Target, dihydroneopterin aldolase from Streptococcus pyogenes serotype M3: MDKIVLEGCRFYGYHGAFKEEQTLGQIFLVDLELSVDLQAASLSDQLTDTVHYGIVFDSVRQLVEGGKFILIERLAGAICEQLFNEFPPIEAIKVAIKKENPPIAGHYKAVGIELERQR

Starting nanobody, numbered sequentially along the chain: QVQLQESGGGLVQPGGSLRLSCAASGFEEGTVSESWVRQAPGEGREWVSAIHPKYDWPYYADSVKGRFTIARDNVKNTLYLLMDSLKSDDTAVYYCARNVRNRALPGSEQIWGQGTQVTVSS

The two are predicted to dock like this:
């Protein structure tokens, strides 16, 4: 299946179960793979045959920056629900959300989740 | 709450044309998509076309590409579906719908009109 990719999106948000996360916030890393049939767009060069990834980015940004969820699993689910409703040609979504600096003792690059949803 | 009212349906012959209208009234906040969905007798709802309200970016189901055109009049807060080259397969009740962002909870809320009947028959 053809894919549209948004990689390394960084947004400031207030998601998390810890009070520090909810009050101080942190950067959330978001990666997306959108399953979309791109054959028509690849032949026609017409915008109506694809999904505009700039509009996708703005939709995700509004959700991550404007929302406040306890679980990043729930945030990822909300992103999928929003994108499916906003962009009918999307057939499947793979989303990863990571925190680089959660208030968890230890040494790591990031902790996070990755989930997949079919339409 | 926003309310949607479709109009413009009717009986037409194959190859004919119709223009559907969807007038919106009442309070509206955070619309993320506007769309047309149809339902043939005894079948489930089939998505037909959508338009992004901010960028006016249209999308079409393969079954209607090249024959139907979606358009929006922002001044009248009205969504249109121009249907050309109509076929008997297009016979259905046509609904307009809006997905509205739910700021309190994840996901979006759908708002539907009552539907307008389109019948394509010789």
């Amino acid at each position: 299946m053809d894919k549209i990719v948004l990689e390394g999106c960084r947004f400031y948000g207030y998601h998390g179960a810890f009070k520090e996360e909810q009050t101080l916030g942190q950067i959330f890393l978001v990666d997306l793979e959108l399953s979309v049939d791109l054959q028509a767009a690849s032949l026609s060069d017409q915008l109506t045959d694809t999904v505009h990834y700039g509009i996708v980015f703005d939709s995700v940004r509004q959700l991550v920056e404007g929302g406040k969820f306890i679980l990043i699993e729930r945030l990822a689910g909300a992103i999928c629900e929003q994108l499916f409703n906003e962009f009918p040609p999307i057939e499947a979504i793979k989303v990863a959300i990571k925190k680089e600096n959660p208030p968890i003792a230890g040494h790591y690059k990031a902790v996070g989740i990755e989930l997949e949803r079919q339409r | 709450q926003v309310q949607l009212q479709e109009s413009g349906g009717g009986l037409v012959q194959p190859g004919g044309s119709l223009r559907l209208s969807c007038a919106a009234s009442g309070f509206e906040e955070g619309t993320v998509s506007e769309s047309w969905v149809r339902q043939a007798p005894g079948e489930g709802r089939e998505w037909v076309s959508a338009i992004h309200p901010k960028y006016d970016w249209p999308y079409y189901a393969d079954s209607v590409k090249g024959r139907f055109t979606i358009a929006r009049d922002n001044v009248k807060n009205t969504l249109y579906l121009l249907m050309d080259s109509l076929k008997s397969d297009d016979t259905a009740v046509y609904y307009c719908a809006r997905n509205v962002r739910n700021r309190a909870l994840p996901g979006s809320e759908q708002i539907w009109g009552q539907g307008t009947q389109v019948t394509v028959s010789s």

All structures and outcomes here come from computed predictions, not from measurements.

What does p.Tyr55Phe do in the binder's CDR2 loop, given a starting design with no reliably modelled contacts?

Result: Predicted binding stays equally poor, and the starting design remains the incumbent. Removing the hydroxyl leaves the nanobody's placement just as uncertain.

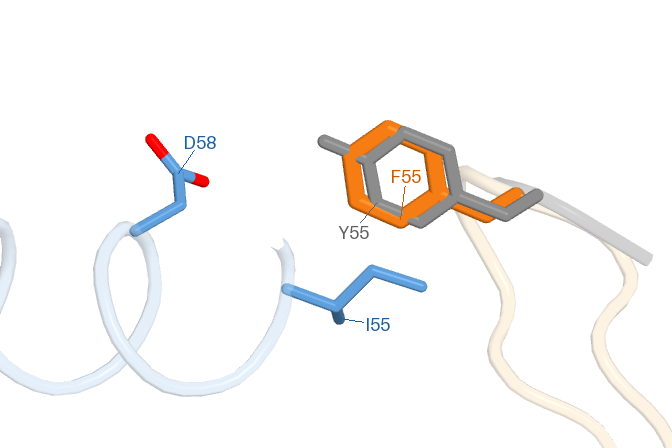
The p.Tyr55Phe change, with the old side chain gray, the new one orange, and target Ile55 and Asp58 blue. Throughout, dashed lines are the polar contacts of just the one model drawn; some don't hold up in repeat predictions, and the text doesn't count them.

What about p.Gly107Pro in CDR3, where the glycine likewise has no dependable contacts?

Result: A slight predicted gain makes this the incumbent. Pro107 grazes target Glu81, and may help by stiffening the loop.

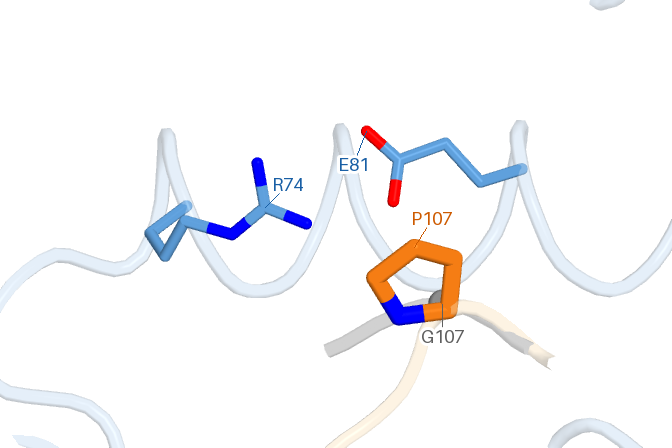
The p.Gly107Pro change near target Arg74 and Glu81.

In CDR1, Val32 brushes target Gln82 and Glu86, while Ser33 hydrogen-bonds to the backbone of target Asn85. How does p.Val32Ser + p.Ser33His fare?

Result: The candidate is a poorer predicted binder and is dropped. It can no longer be placed reliably. Losing a nonpolar side chain or adding a bulky ring could be responsible.

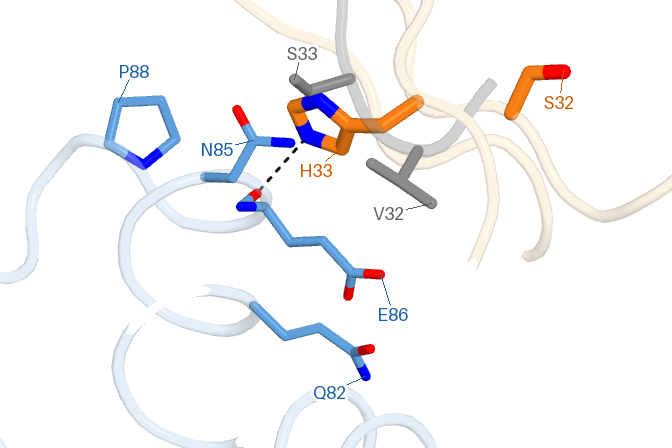
The p.Val32Ser + p.Ser33His changes with target Gln82, Asn85, Glu86 and Pro88.

CDR3's Pro106 rests against target Leu63, Phe69 and Ala78. What follows from p.Pro106Phe?

Result: Predicted affinity is about the same, so proline stays. Phenylalanine only skims target Phe69, but new contacts elsewhere, including framework Trp47 against target Pro89, may compensate.

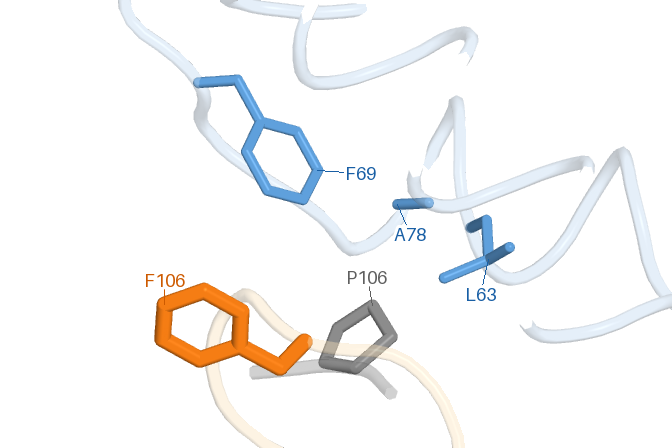
The p.Pro106Phe change beside target Leu63, Phe69 and Ala78.

CDR2's Pro58 lies against target Thr48; in CDR3, Ala104 has no consistent partner and Leu105 grazes target Phe69. What comes of p.Pro58Val + p.Ala104Gly + p.Leu105Arg?

Result: Predicted affinity is higher, and all three changes carry forward. Val58 still meets target Thr48, Gly104 brushes target Gly66, and Arg105 has no steady contact. The binder shifts, trading some hydrogen bonds for one between its Asn99 and the backbone of target Asn85. Altered loop flexibility may allow a better fit, though no single change can be credited.

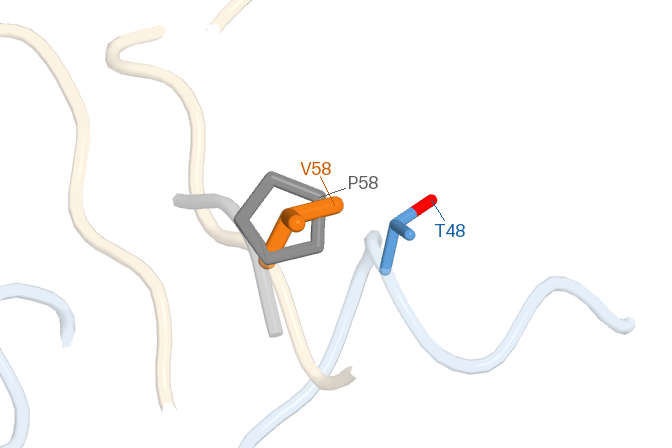
The p.Pro58Val change beside target Thr48.

The binder's His52, in CDR2, sits against target Ile55 and Phe87. How does p.His52Ile compare?

Result: Predicted binding hardly moves, and histidine is retained. Of those two partners, isoleucine keeps only Phe87, suggesting that the ring is dispensable in this incumbent.

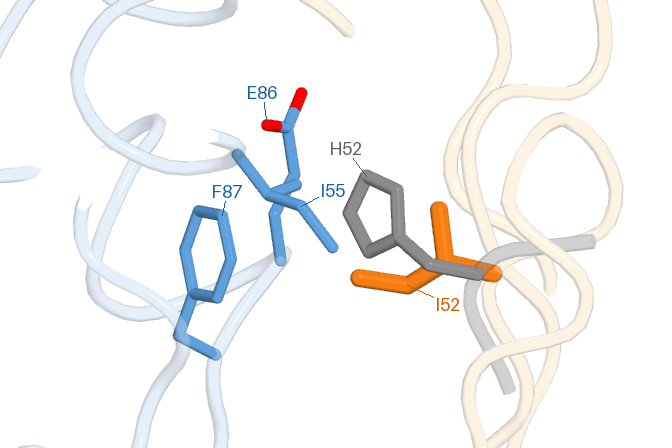
The p.His52Ile change with target Ile55, Glu86 and Phe87.

CDR1's Ser33 lightly touches target Glu86. CDR2's Trp57 hydrogen-bonds to the target backbone at Leu47 and Thr50 and also contacts target Val51, His52, Ile55, Phe87 and Pro89. What does p.Ser33Gln + p.Trp57Tyr do?

Result: This better predicted binder becomes the incumbent. Gln33 lies against target Glu86 and hydrogen-bonds to its backbone. Tyr57 covers less surface, but keeps the backbone bonds and adds one to target His52. Glutamine's reach and tyrosine's hydroxyl plausibly suit these exposed backbone groups, though their contributions cannot be separated.

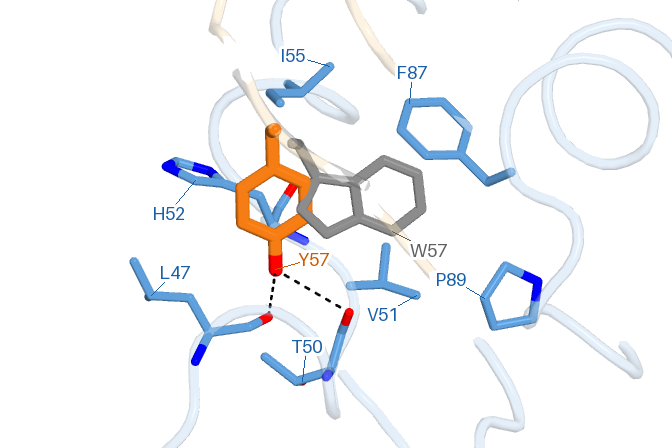
The p.Trp57Tyr change among target Leu47, Thr50, Val51, His52, Ile55, Phe87 and Pro89.

CDR1's Gly30 has no regular partner, CDR2's Val58 meets target Thr48, and CDR3's Pro107 leans on target Glu81 and Gln82. What happens with p.Gly30Glu + p.Val58Ile + p.Pro107Leu?

Result: The prediction is essentially unchanged, so the incumbent stays. Glu30 finds no steady partner, Ile58 skims target Thr48, and Leu107 meets target Leu63 and Gln82. Contacts seem to be exchanged without net benefit.

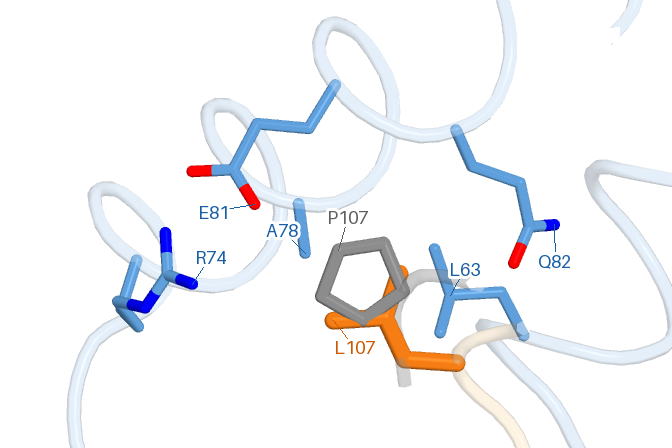
The p.Pro107Leu change with target Leu63, Arg74, Ala78, Glu81 and Gln82.

Within CDR2, Tyr55 touches target Ile55 and hydrogen-bonds to target Asp58, Val58 meets target Thr48, and Tyr59 contacts target Val51 and Pro89. How does p.Tyr55Gln + p.Val58Tyr + p.Tyr59Trp fare?

Result: Predicted affinity is similar, and none is kept. Gln55 and Tyr58 maintain the contacts with target Ile55 and Thr48, while Trp59 lies on target Pro88 and Pro89. This stretch appears to tolerate varied side chains.

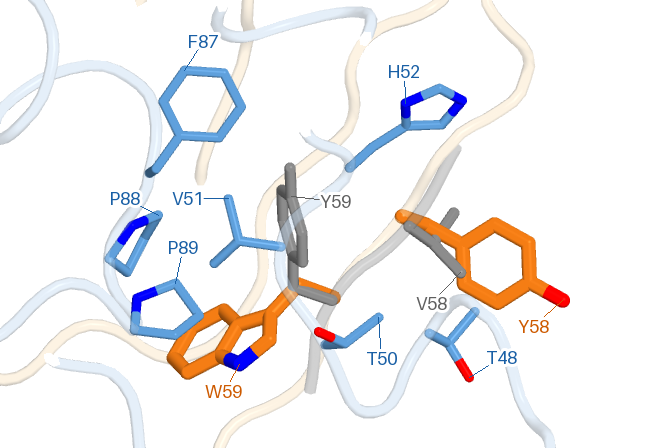
The p.Val58Tyr + p.Tyr59Trp changes with target residues including Thr48, Val51, Pro88 and Pro89.

The binder's His52 now nestles against target Ile55, Glu86 and Phe87, hydrogen-bonding to the Glu86 backbone. What is the effect of p.His52Tyr?

Result: A predicted loss leaves the incumbent in place. Tyrosine keeps the hydrogen bond, but both it and binder Gln33 lose their packing against target Glu86, and binder Ala50 leaves target Pro88. The larger ring may crowd its neighbours.

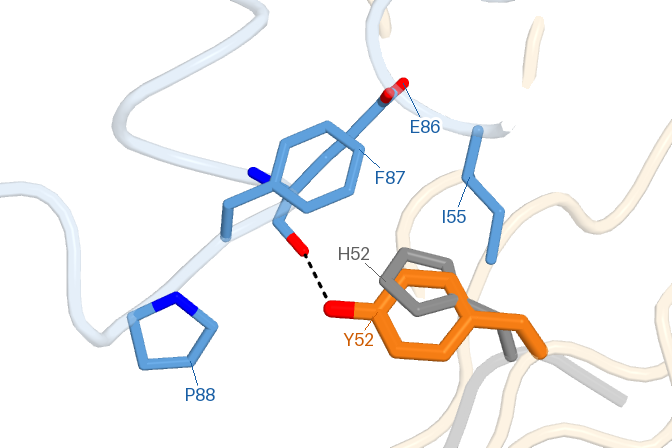
The p.His52Tyr change with target Ile55, Glu86, Phe87 and Pro88.

What about p.His52Tyr + p.Gln110Lys, replacing that same histidine along with a CDR3 glutamine that rests on target Asn85?

Result: Predicted affinity is lower, and the pair is discarded. Lys110 adds a hydrogen bond to the backbone of target Asn85, but the same packing around binder Tyr52 disappears, which points to the tyrosine.

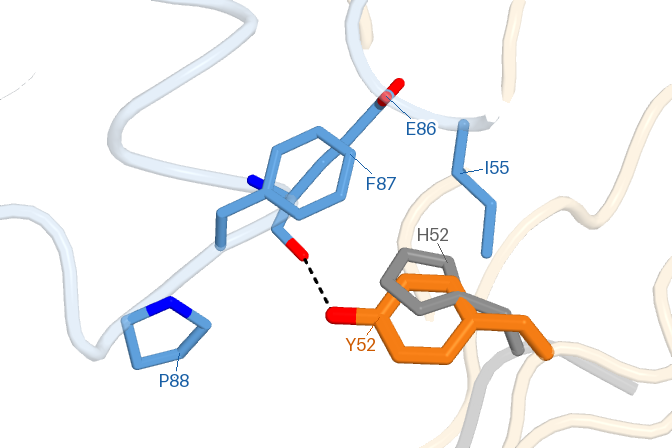
The p.His52Tyr change in this pair, near target Ile55, Glu86, Phe87 and Pro88.

And what does p.Gln110Lys do alone, at that contact with target Asn85?

Result: The candidate is a comparable predicted binder and is not adopted. Lysine again bonds to the Asn85 backbone, while binder Asn99 loses its bond there, perhaps an even trade. This supports tyrosine as the cause of the pair's loss.

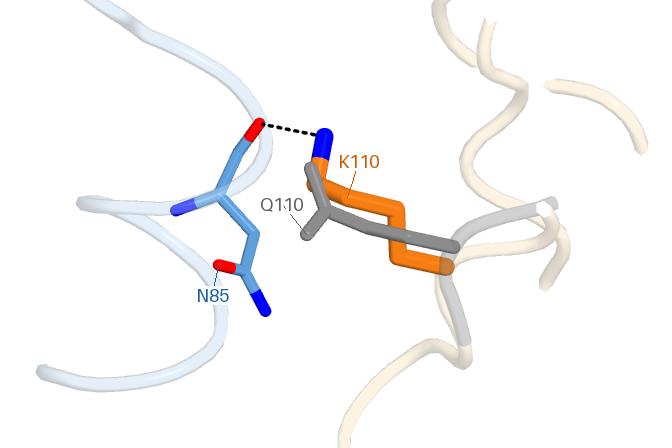
The p.Gln110Lys change beside target Asn85.

How does p.Val58Met affect CDR2, where valine lies against target Thr48?

Result: There is no appreciable predicted difference, and valine stays. Methionine only brushes Thr48, suggesting that close contact here matters little.

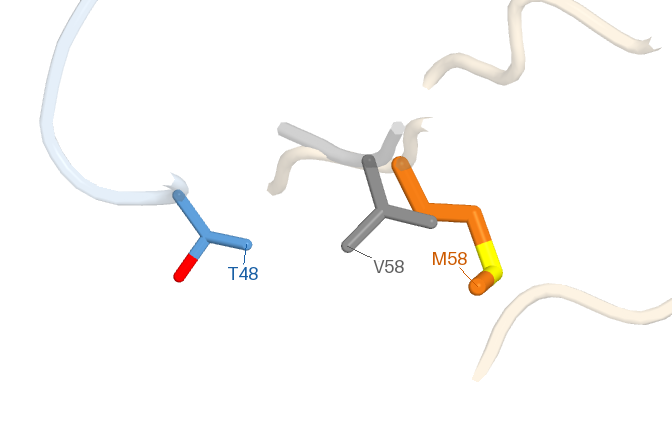
The p.Val58Met change beside target Thr48.

CDR3's Asn102 makes no lasting contact with the target. What follows from p.Asn102Arg?

Result: A predicted gain makes this candidate the incumbent. Arginine has no steady partner either, and although binder Pro107 picks up target Ala78, the contacts do not explain the outcome.

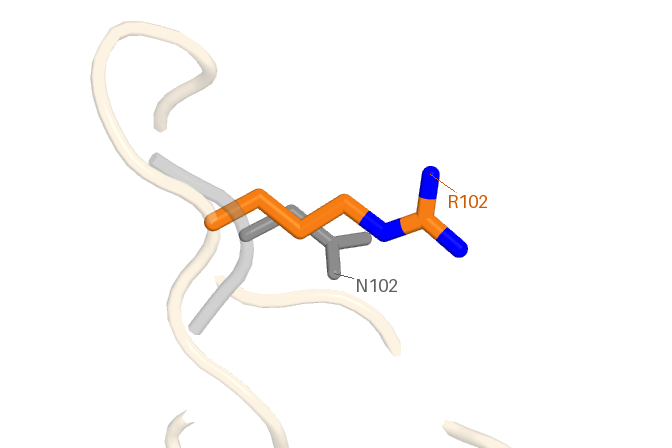
The p.Asn102Arg change, with no target residue near enough to draw.

CDR3's Arg101 forms a salt bridge with target Glu86, hydrogen-bonds to target Ser59 and touches target Gln62. How does p.Arg101His compare?

Result: Predicted affinity holds roughly level, so arginine remains. Histidine hydrogen-bonds to target Gln62, Gln82 and Glu86, which may offset the lost salt bridge.

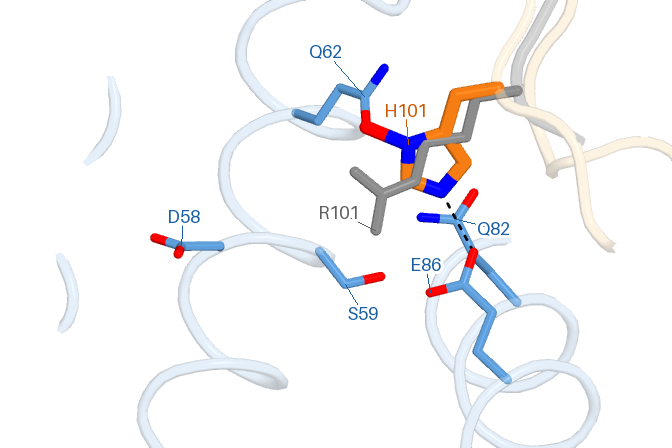
The p.Arg101His change among target Asp58, Ser59, Gln62, Gln82 and Glu86.

CDR1's Gln33 rests on target Glu86 and hydrogen-bonds to the target backbone at Asn85 and Glu86. What happens with p.Gln33Arg?

Result: The predicted loss is large, and glutamine is kept. Arginine preserves those bonds and reaches target Pro88, but binder Ala50 loses Pro88 and binder Asn99 loses target Glu86. A longer, charged side chain may disrupt this closely fitted patch.

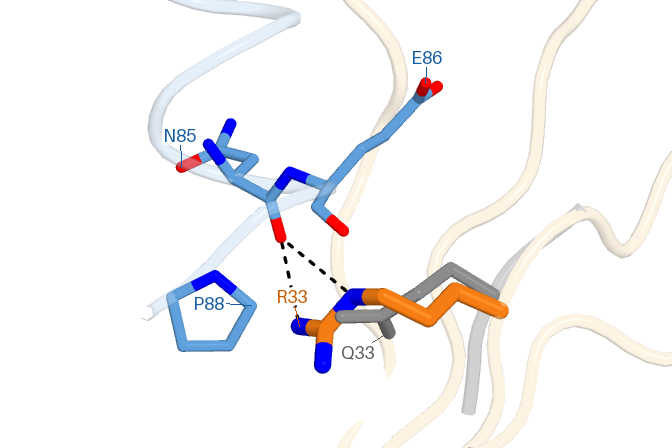
The p.Gln33Arg change with target Asn85, Glu86 and Pro88.

Which design comes out best overall?

It carries p.Ser33Gln + p.Trp57Tyr + p.Pro58Val + p.Asn102Arg + p.Ala104Gly + p.Leu105Arg + p.Gly107Pro. It is a far better predicted binder than the start, with moderate confidence in its modelled interface.

Its sequence: QVQLQESGGGLVQPGGSLRLSCAASGFEEGTVQESWVRQAPGEGREWVSAIHPKYDYVYYADSVKGRFTIARDNVKNTLYLLMDSLKSDDTAVYYCARNVRRRGRPPSEQIWGQGTQVTVSS

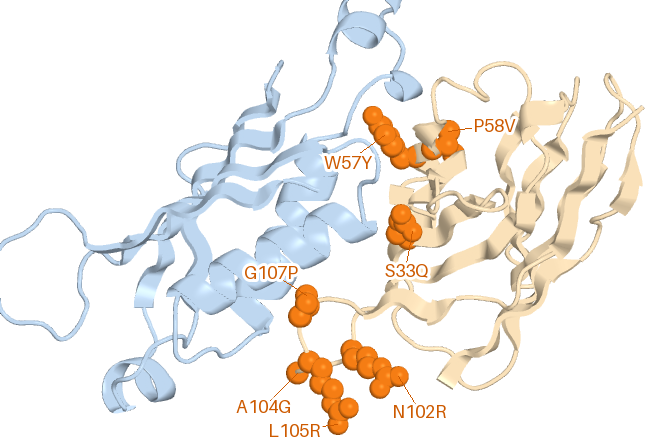
The whole final complex, with the target pale blue, the binder pale orange, and side chains that differ from the start as orange spheres.

What does this target want from a binder?

The predictions favor polar side chains of fitting size around target Asn85 and Glu86. Binder Gln33, His52 and Asn99 hydrogen-bond to the backbone there, while binder Arg101 and Ser108 engage the Glu86 side chain. Histidine serves about as well at binder position 101.

They also favor aromatic residues alongside that patch. Binder Tyr57 bonds to the target backbone at Leu47 and Thr50, Tyr55 meets target Ile55 and Asp58, and Trp47 and Tyr59 together cover target Val51, Pro88 and Pro89. In CDR3, Pro106 lies against target Leu63 and Phe69, and proline is slightly preferred to glycine at 107. Arginine is favored over asparagine at 102, for reasons that remain unclear.

Binder position 58 appears tolerant, and lysine at 110 brings no predicted advantage. The predictions argue against tyrosine at binder position 52, serine at 32 combined with histidine at 33, and especially arginine at 33, which suggests avoiding excess bulk beside target Glu86 and Pro88.